The starting design was an antibody Fv modelled against the FKBP-type PPIase domain of trigger factor from Gluconobacter oxydans, with VH supplying most of the interface and VL contributing through CDR-L3.

Target: GDVLCVDFVGKLDGTPFDGGTADDVNVEIGGEGFIPGFAEQMEGMKAGEERVINVTFPADYQAEELAGKAVTFDIKAKSLKKAVDP

Starting design: VH: EVQLVESGAEVKKPGSSVKVSCKASGYYNDFIINHWVRQAPGQGLEWMGGIIAYFGVAYYAQKFQGRVTITADESTSTAYMELSSLRSEDTAVYYCARPSGIRSKYLAVWGQGTTVTVSS VL: QSALTQPASVSGSLGQSVTISCTGTSSDVEHLKYVSWYQQHPGKAPNLMIYETNRASGVSNRFSGSKSGNTASLTISGLQAEDEADYYCSSYPERHRFVFGGGTKLTVL

This is the structural model for those sequences.
């Protein structure tokens, strides 16, 4: 439902990488897509809030540098758009 | 060795759309980031946009904002670039290109290019 | 915003050296970040030659890159006939975005 606009910086072994770093990304809380656990860990964030989340890429992920690796994401929430019930 | 193979040449009329595909294959296929660069006849290279495939997050050059859509299908290691409302000046070779890894800021691997001709 | 400026053409004789410049022109504070150089022969895709001051794998040590202030330079020593091509600089001024120079045609005399 709710849509959070975030900036995030992904880090592997403490070092940022472009493949996990993006700005102005809309994330639907409870929606499909993205890494399992990524959107879930942002639940409850408010505009202006910062949070560090931990996500492990699937072991069979095609990029060997990330397969099975634990990655941290520094999240900055910029805005929240509440879900509109039908 | 990673290879990028693009779809075949297209001839289009003004006002239509074109969708070019770019499939990554080979050893160490780290299909995460993919970019699109075009080159009009006798002209230089022009960056159009790129995508972070895992997140489905695309970035576009301002010139193409609103006309270009870049997508990716991780399961087939294929990126797509769709350009709409085609004009004669969109006649160009369209290259896909990518960095060598998740941290590289240079376009290390290039497709062979897809020629798109827009004529009435 | 300003593009990267390259000379339209340069020429040199077999065995000599040439330098191709790439200058960022902008009212912005910084515009030459993560400079790379690409070689393109007619009808072929570009090929990465230099990233910052490093040669890409398989690239001859006759190719070198440097940067001073707001200008990056590609130097090709010991010119050979196969060096005749178009050369492009690029920069990566912000995440996920590239900027290319207009290109330089190198003629080997």

Every structure and outcome here reflects a computer prediction of the interface, and none was measured at the bench. Numbering is sequential along each chain; binder residues carry a VH or VL prefix, and unprefixed residues are the target's.

CDR-H2 set VH Y54 and VH F55 against a largely aromatic patch of the target. From CDR-H3, VH I102 lay against F17, E65 and L66, while VH R103 followed the loop around T15. Target D18 met both chains, and CDR-H1 ran along Q62 to E64. Each mutant was built on the best design so far, the template, and compared with it.

## VH I52Y and VL Y92H

Benchmarked against the template, the mutant with VH I52Y and VL Y92H ranked far lower for predicted binding. VH I52 had rested on G19, and VL Y92 had hydrogen-bonded to D18; afterwards the Fv could not be placed reliably. Tyrosine may be too bulky so near the target backbone, though either mutation could have been responsible.

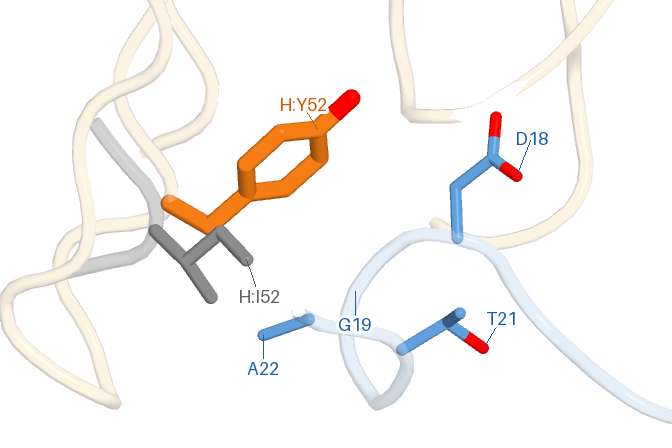
VH I52Y near D18, G19, T21 and A22, with the old side chain gray, the new one orange and target residues blue. Throughout, dashed lines are the polar contacts of just the one model drawn; the text follows the consensus of the predictions, so the two can differ.

## VH I102H

The predicted affinity with VH I102H trailed the template's by a wide margin. Besides its side-chain packing, the isoleucine had made backbone hydrogen bonds to D18, G19 and E65. No convincing complex emerged with histidine, whose polar ring probably suited the greasy surface of F17 and L66 poorly.

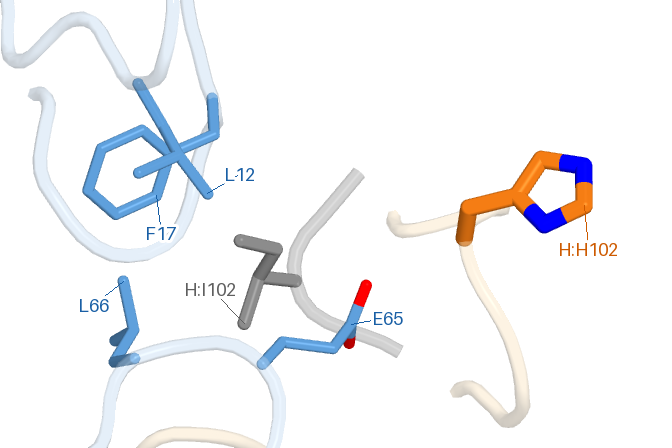
VH I102H overlaid on the template's pose, with L12, F17, E65 and L66.

## VH Y59L

Once VH Y59L was introduced, the Fv was predicted to bind much more weakly. This CDR-H2 tyrosine had hydrogen-bonded to the backbone of D23. Leucine has neither its reach nor its hydroxyl, which may explain why the mutant found no dependable binding mode.

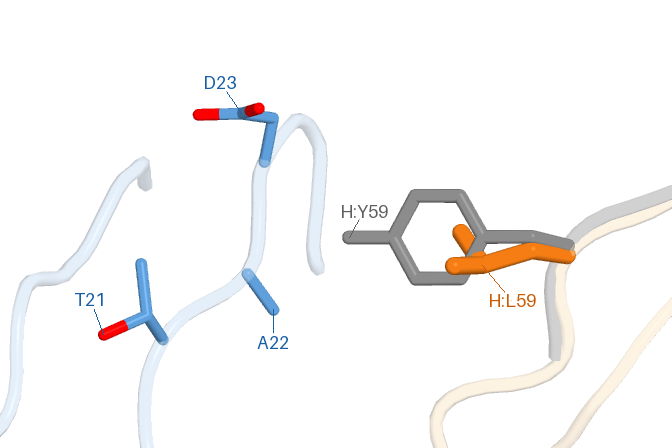
VH Y59L on the template's pose, beside T21, A22 and D23.

## VH I33F and VH I102T

Pairing VH I33F with VH I102T put the mutant far below the template for computed binding. VH I33 had leaned on D18 and G19, the same loop segment held by the backbone of VH I102. The mutant's placement was uncertain. Crowding by phenylalanine and loss of hydrophobic surface with threonine were both plausible causes.

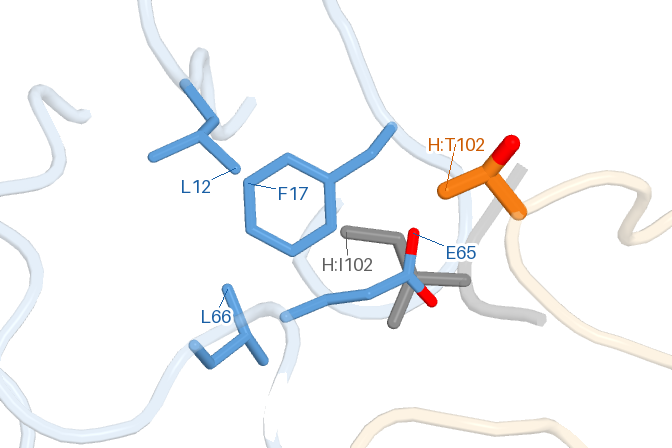
VH I102T superposed on the template's pose, among L12, F17, E65 and L66.

## VH F31H and VH I52Q

The modelled affinity conferred by VH F31H and VH I52Q fell far short of the template's. The original side chains had packed against Q62 and G19, respectively, and no trustworthy interface remained. Both replacements were more polar and perhaps costlier to bury, but their effects could not be separated.

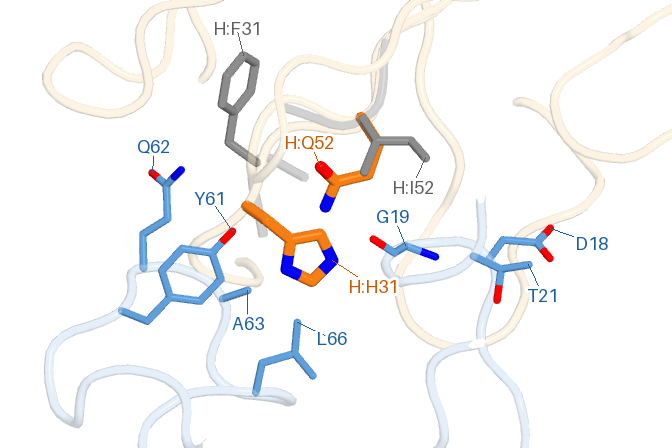
VH I52Q and VH F31H on the template's pose, with D18, G19, T21, Y61, Q62, A63 and L66.

## VH I52N and VL Y92K

With VH I52N and VL Y92K, the Fv became a far weaker binder in the prediction. The old contacts with G19 and D18 gave way to an ill-defined complex. Every replacement of VH I52 had fared badly, suggesting that G19 favored an aliphatic partner, although each came with a second mutation.

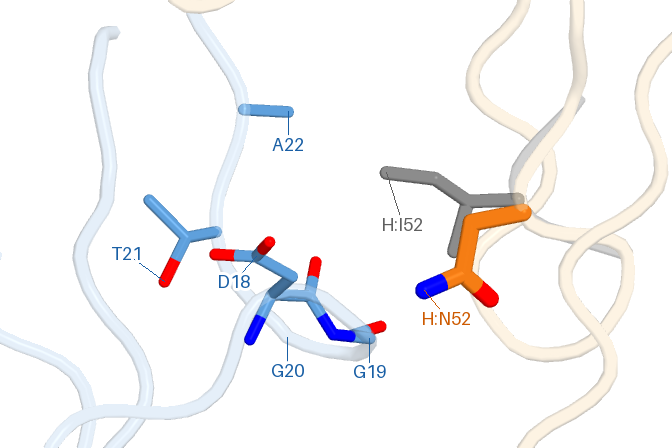
VH I52N laid over the template's pose, alongside D18 through A22.

## VH D30E and VH K105E

Set against the template, the mutant carrying VH D30E and VH K105E ranked about equally for predicted binding and was not kept. VH D30 had touched A63 and hydrogen-bonded to the E64 backbone, close to the like charge of E65; the longer glutamate bonded to Y61 and Q62 instead. In CDR-H3, the salt bridge from VH K105 to D18 disappeared, with nothing steady in its place.

CDR-H1 also traded contacts: VH N29 gained A63 and VH F31 gained G19 and F57, while VH Y28 left E64, VH I32 left A63 and VH I33 left G19. Gains and losses may have cancelled.

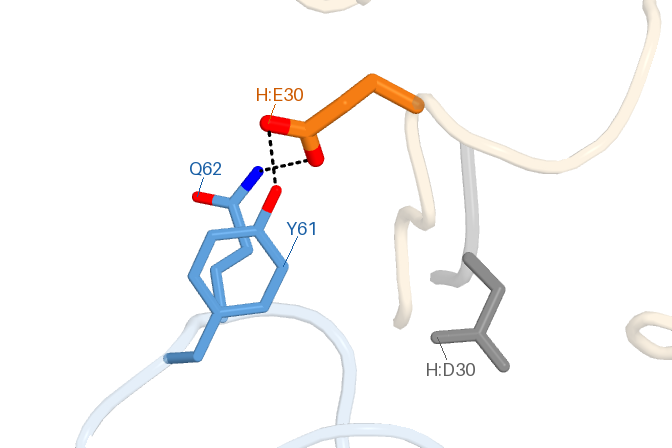
VH D30E with Y61 and Q62, the old binder superposed on the new pose.

## VH D30H and VH R103T

The affinity expected from VH D30H and VH R103T lagged far behind the template's. Where VH D30 had met A63 and E64, VH R103 had hydrogen-bonded to the backbone of L12, T15 and P16 and lain across T15 and F17. The mutant had no clear docking position. Threonine could hardly span that loop, though the histidine may also have contributed.

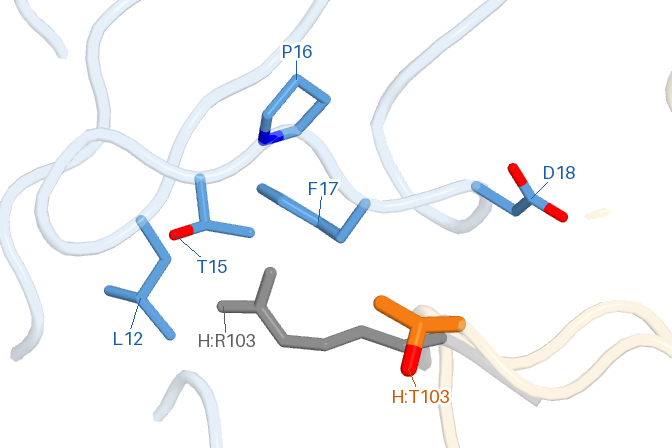
VH R103T on the template's pose, facing L12 and T15 through D18.

## VH F55N

Introducing VH F55N made the Fv a much weaker predicted binder. This phenylalanine had nestled among F8, G20, F34, F38 and F73. A small amide would probably leave that hydrophobic pocket underfilled, consistent with the absence of a reliable complex.

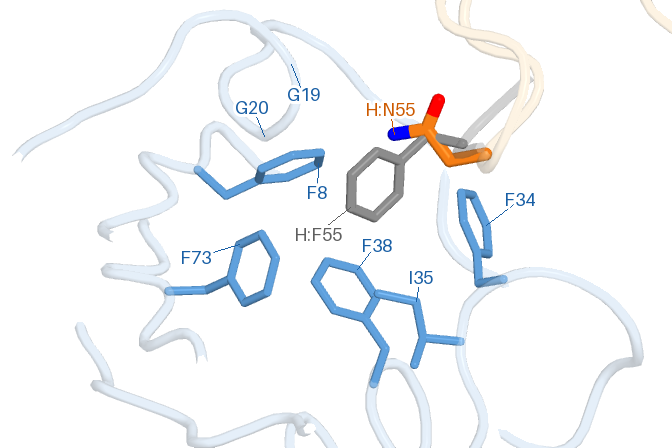
VH F55N overlaid on the template's pose, amid F8, G19, G20, F34, I35, F38 and F73.

## VH G101A

Compared with the template, VH G101A ranked far lower for modelled binding. This CDR-H3 glycine had only grazed E65, yet adding a methyl group left the Fv's placement unresolved. So faint a contact did not explain the loss.

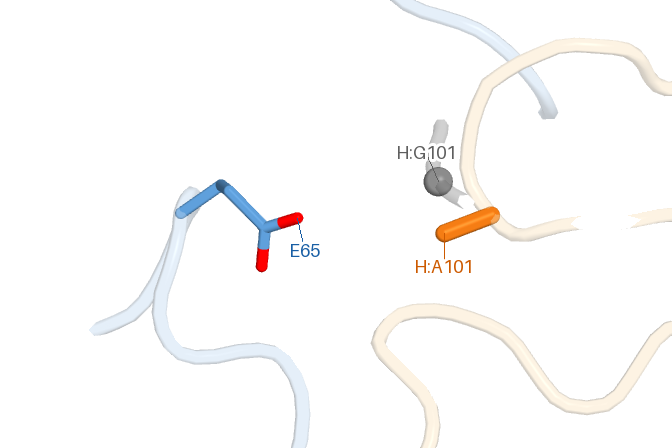
VH G101A beside E65.

## VH G101F

The computed affinity with VH G101F was far below the template's. A large ring replaced the glycine next to E65, and again no credible interface formed. Since alanine had also done badly, an effect on loop conformation seemed likelier than bulk alone.

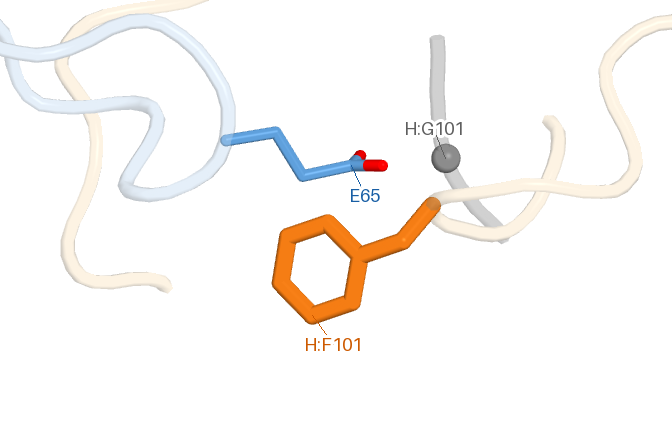
VH G101F on the template's pose, next to E65.

## VH Y28D and VH F31N

After VH Y28D and VH F31N, the Fv was expected to bind far more weakly. The two CDR-H1 rings had lain against E64 and Q62, respectively, and the mutant could not be positioned with confidence. Lost aromatic packing or a new negative charge near E64 could each have mattered.

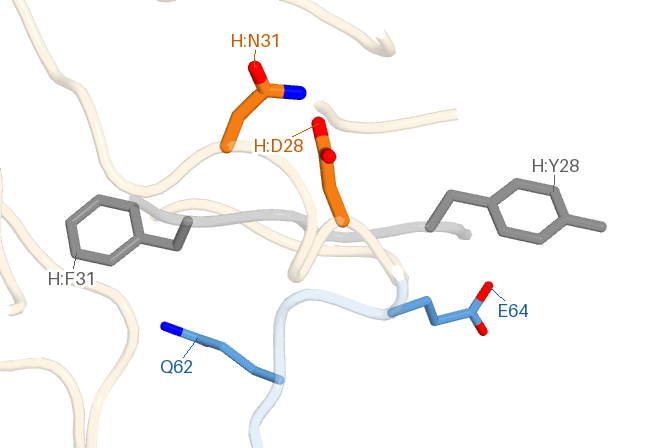
VH F31N and VH Y28D superposed on the template's pose, with Q62 and E64.

## VH G56E

Benchmarked against the template, VH G56E ranked higher for predicted binding and became the new template. Neither glycine nor glutamate at this CDR-H2 position touched the target consistently, and VH I52 actually lost its packing against G19. The contacts offered no explanation for the gain.

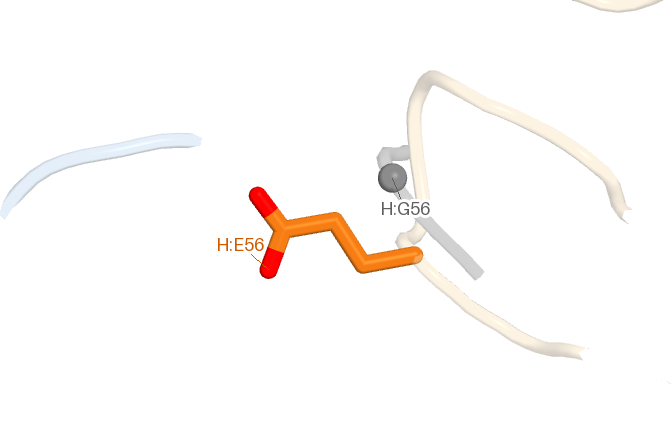
VH G56E, with no target residue close enough to draw.

## VH I102W and VH R103Y

The predicted affinity conferred by VH I102W and VH R103Y trailed the new template's badly. VH I102 had packed against F17 and E65, and VH R103 had bonded to the backbone of L12 and T15. No secure binding mode survived. Tryptophan may have overfilled its site, and tyrosine lacks arginine's array of hydrogen-bond donors, but neither mutation was tested alone.

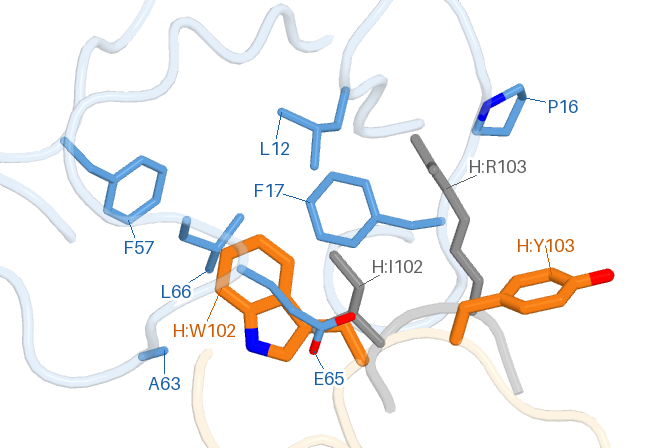
VH I102W and VH R103Y on the template's pose, with L12, P16, F17, F57, A63, E65 and L66.

## VH Y28F

Once VH Y28F was added, the Fv became a tighter binder in the prediction, and the mutation was carried forward with VH G56E. The tyrosine had no persistent target contact in this template, nor did the phenylalanine, so removing the hydroxyl presumably acted indirectly.

Elsewhere, VH F31 reached F17, VH I52 regained G19, and VH R103 exchanged its packing against F17 for a salt bridge with D13. VH I102 gave up its backbone hydrogen bonds to D18 and G19.

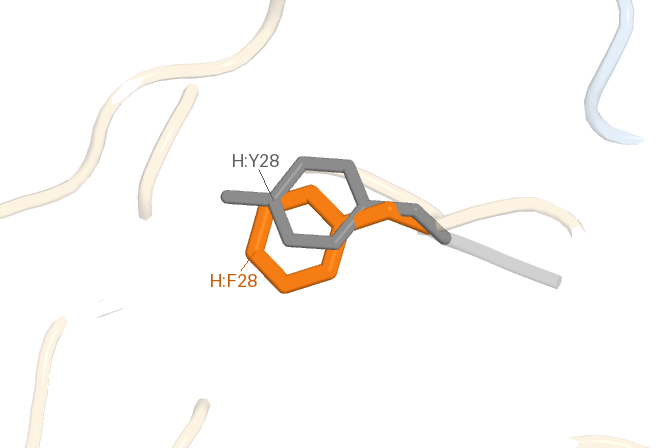
VH Y28F, with no target residue within drawing distance.

## VH G101S and VL Y92K

The mutant combining VH G101S and VL Y92K outranked the template for computed binding and replaced it. Serine brushed E65 just as glycine had. VL Y92 had hydrogen-bonded to and packed against D18, whereas lysine hardly touched it, and VL R95 gained packing and a salt bridge there. VH R103 lost its bond to the L12 backbone, and VL H96 its packing against T21.

The new charge pairing may have helped, but neither mutation could be credited alone. Why serine was accepted where alanine and phenylalanine were not remained unclear; the surrounding sequence also differed. The earlier loss with VL Y92K now pointed more toward its partner, VH I52N.

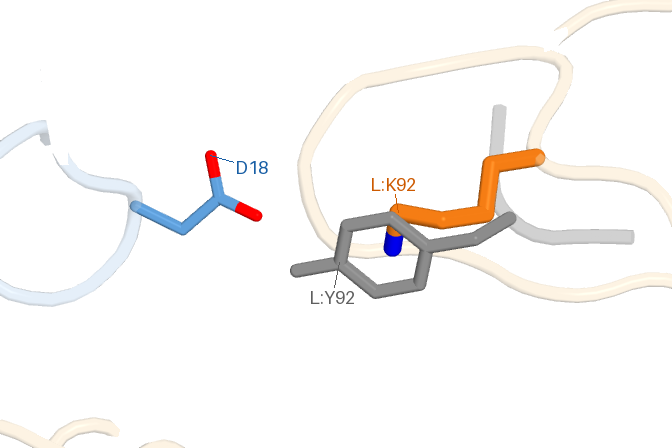
VL Y92K beside D18.

## VH V57T

The modelled affinity with VH V57T fell far below the template's. This CDR-H2 valine had only skimmed A22 and V25, yet the similarly shaped threonine gave no well-defined complex. A hydroxyl may have been unwelcome beside those nonpolar residues, though such light contact hardly accounted for the size of the drop.

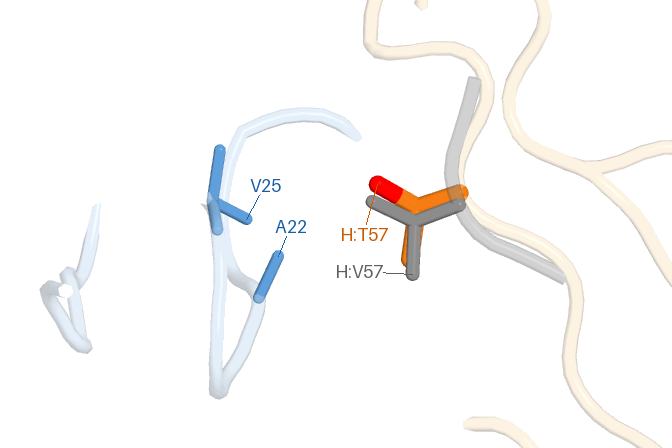
VH V57T laid over the template's pose, near A22 and V25.

## VH K105T

With VH K105T, the Fv was predicted to bind about as tightly as before, and the template stayed unchanged. The salt bridge to D18 became a hydrogen bond, while VL K92 formed its own salt bridge to D18, possibly compensating. VL H96 regained its packing against T21, and VH I102 lost its contact with F17.

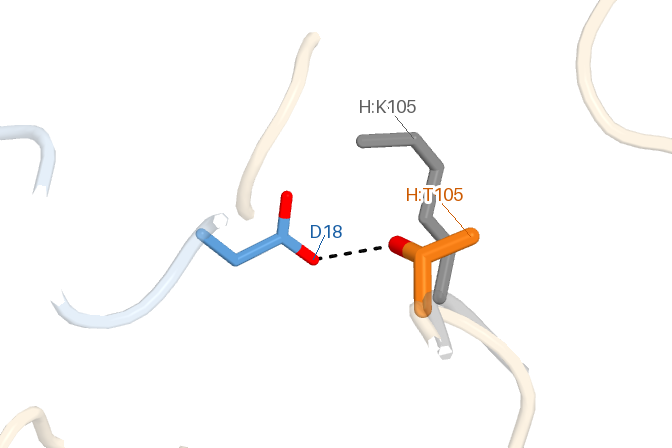
VH K105T next to D18.

## The final design and what the target favored

The best design of the series carried VH Y28F, VH G56E, VH G101S and VL Y92K. It ranked far above the start for predicted binding, with a confidently modelled interface.

Final design: VH: EVQLVESGAEVKKPGSSVKVSCKASGYFNDFIINHWVRQAPGQGLEWMGGIIAYFEVAYYAQKFQGRVTITADESTSTAYMELSSLRSEDTAVYYCARPSSIRSKYLAVWGQGTTVTVSS VL: QSALTQPASVSGSLGQSVTISCTGTSSDVEHLKYVSWYQQHPGKAPNLMIYETNRASGVSNRFSGSKSGNTASLTISGLQAEDEADYYCSSKPERHRFVFGGGTKLTVL

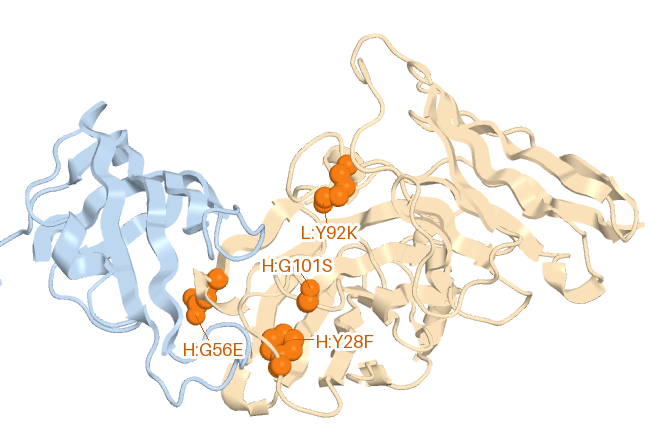
The whole final complex, with the target pale blue, the binder pale orange and side chains that differ from the start as orange spheres.

The predictions favored a hydrophobic center built on aromatic rings. VH F55 sat against F8, F34 and F38, VH Y54 against F34 and I35, and VH F31 against F17, F57, Y61 and L66. Aliphatic side chains completed it, with VH I102 on F17, E65 and L66, VH I33 on D18 and VH I52 on G19. Single mutations argued against polar replacements at VH F55 and VH I102; the evidence for VH F31, VH I33 and VH I52 came only from double mutants, and VH Y54 was never varied.

Around that center, the models favored basic side chains facing the target's acidic loop: VH R103 at D13, and VL R95 and VH K105 at D18, with VL H96 bonding to the nearby backbone. VH K105 was replaceable, whereas both double mutants lacking VH R103 did poorly.

The preferred mutations all lay at positions with little or no direct contact in the final model, but light contact did not make a position safe to change. The predictions favored keeping valine at VH 57 and tyrosine at VH 59, avoiding alanine or phenylalanine at VH 101, and sparing the hydrophobic center both added polarity and added bulk.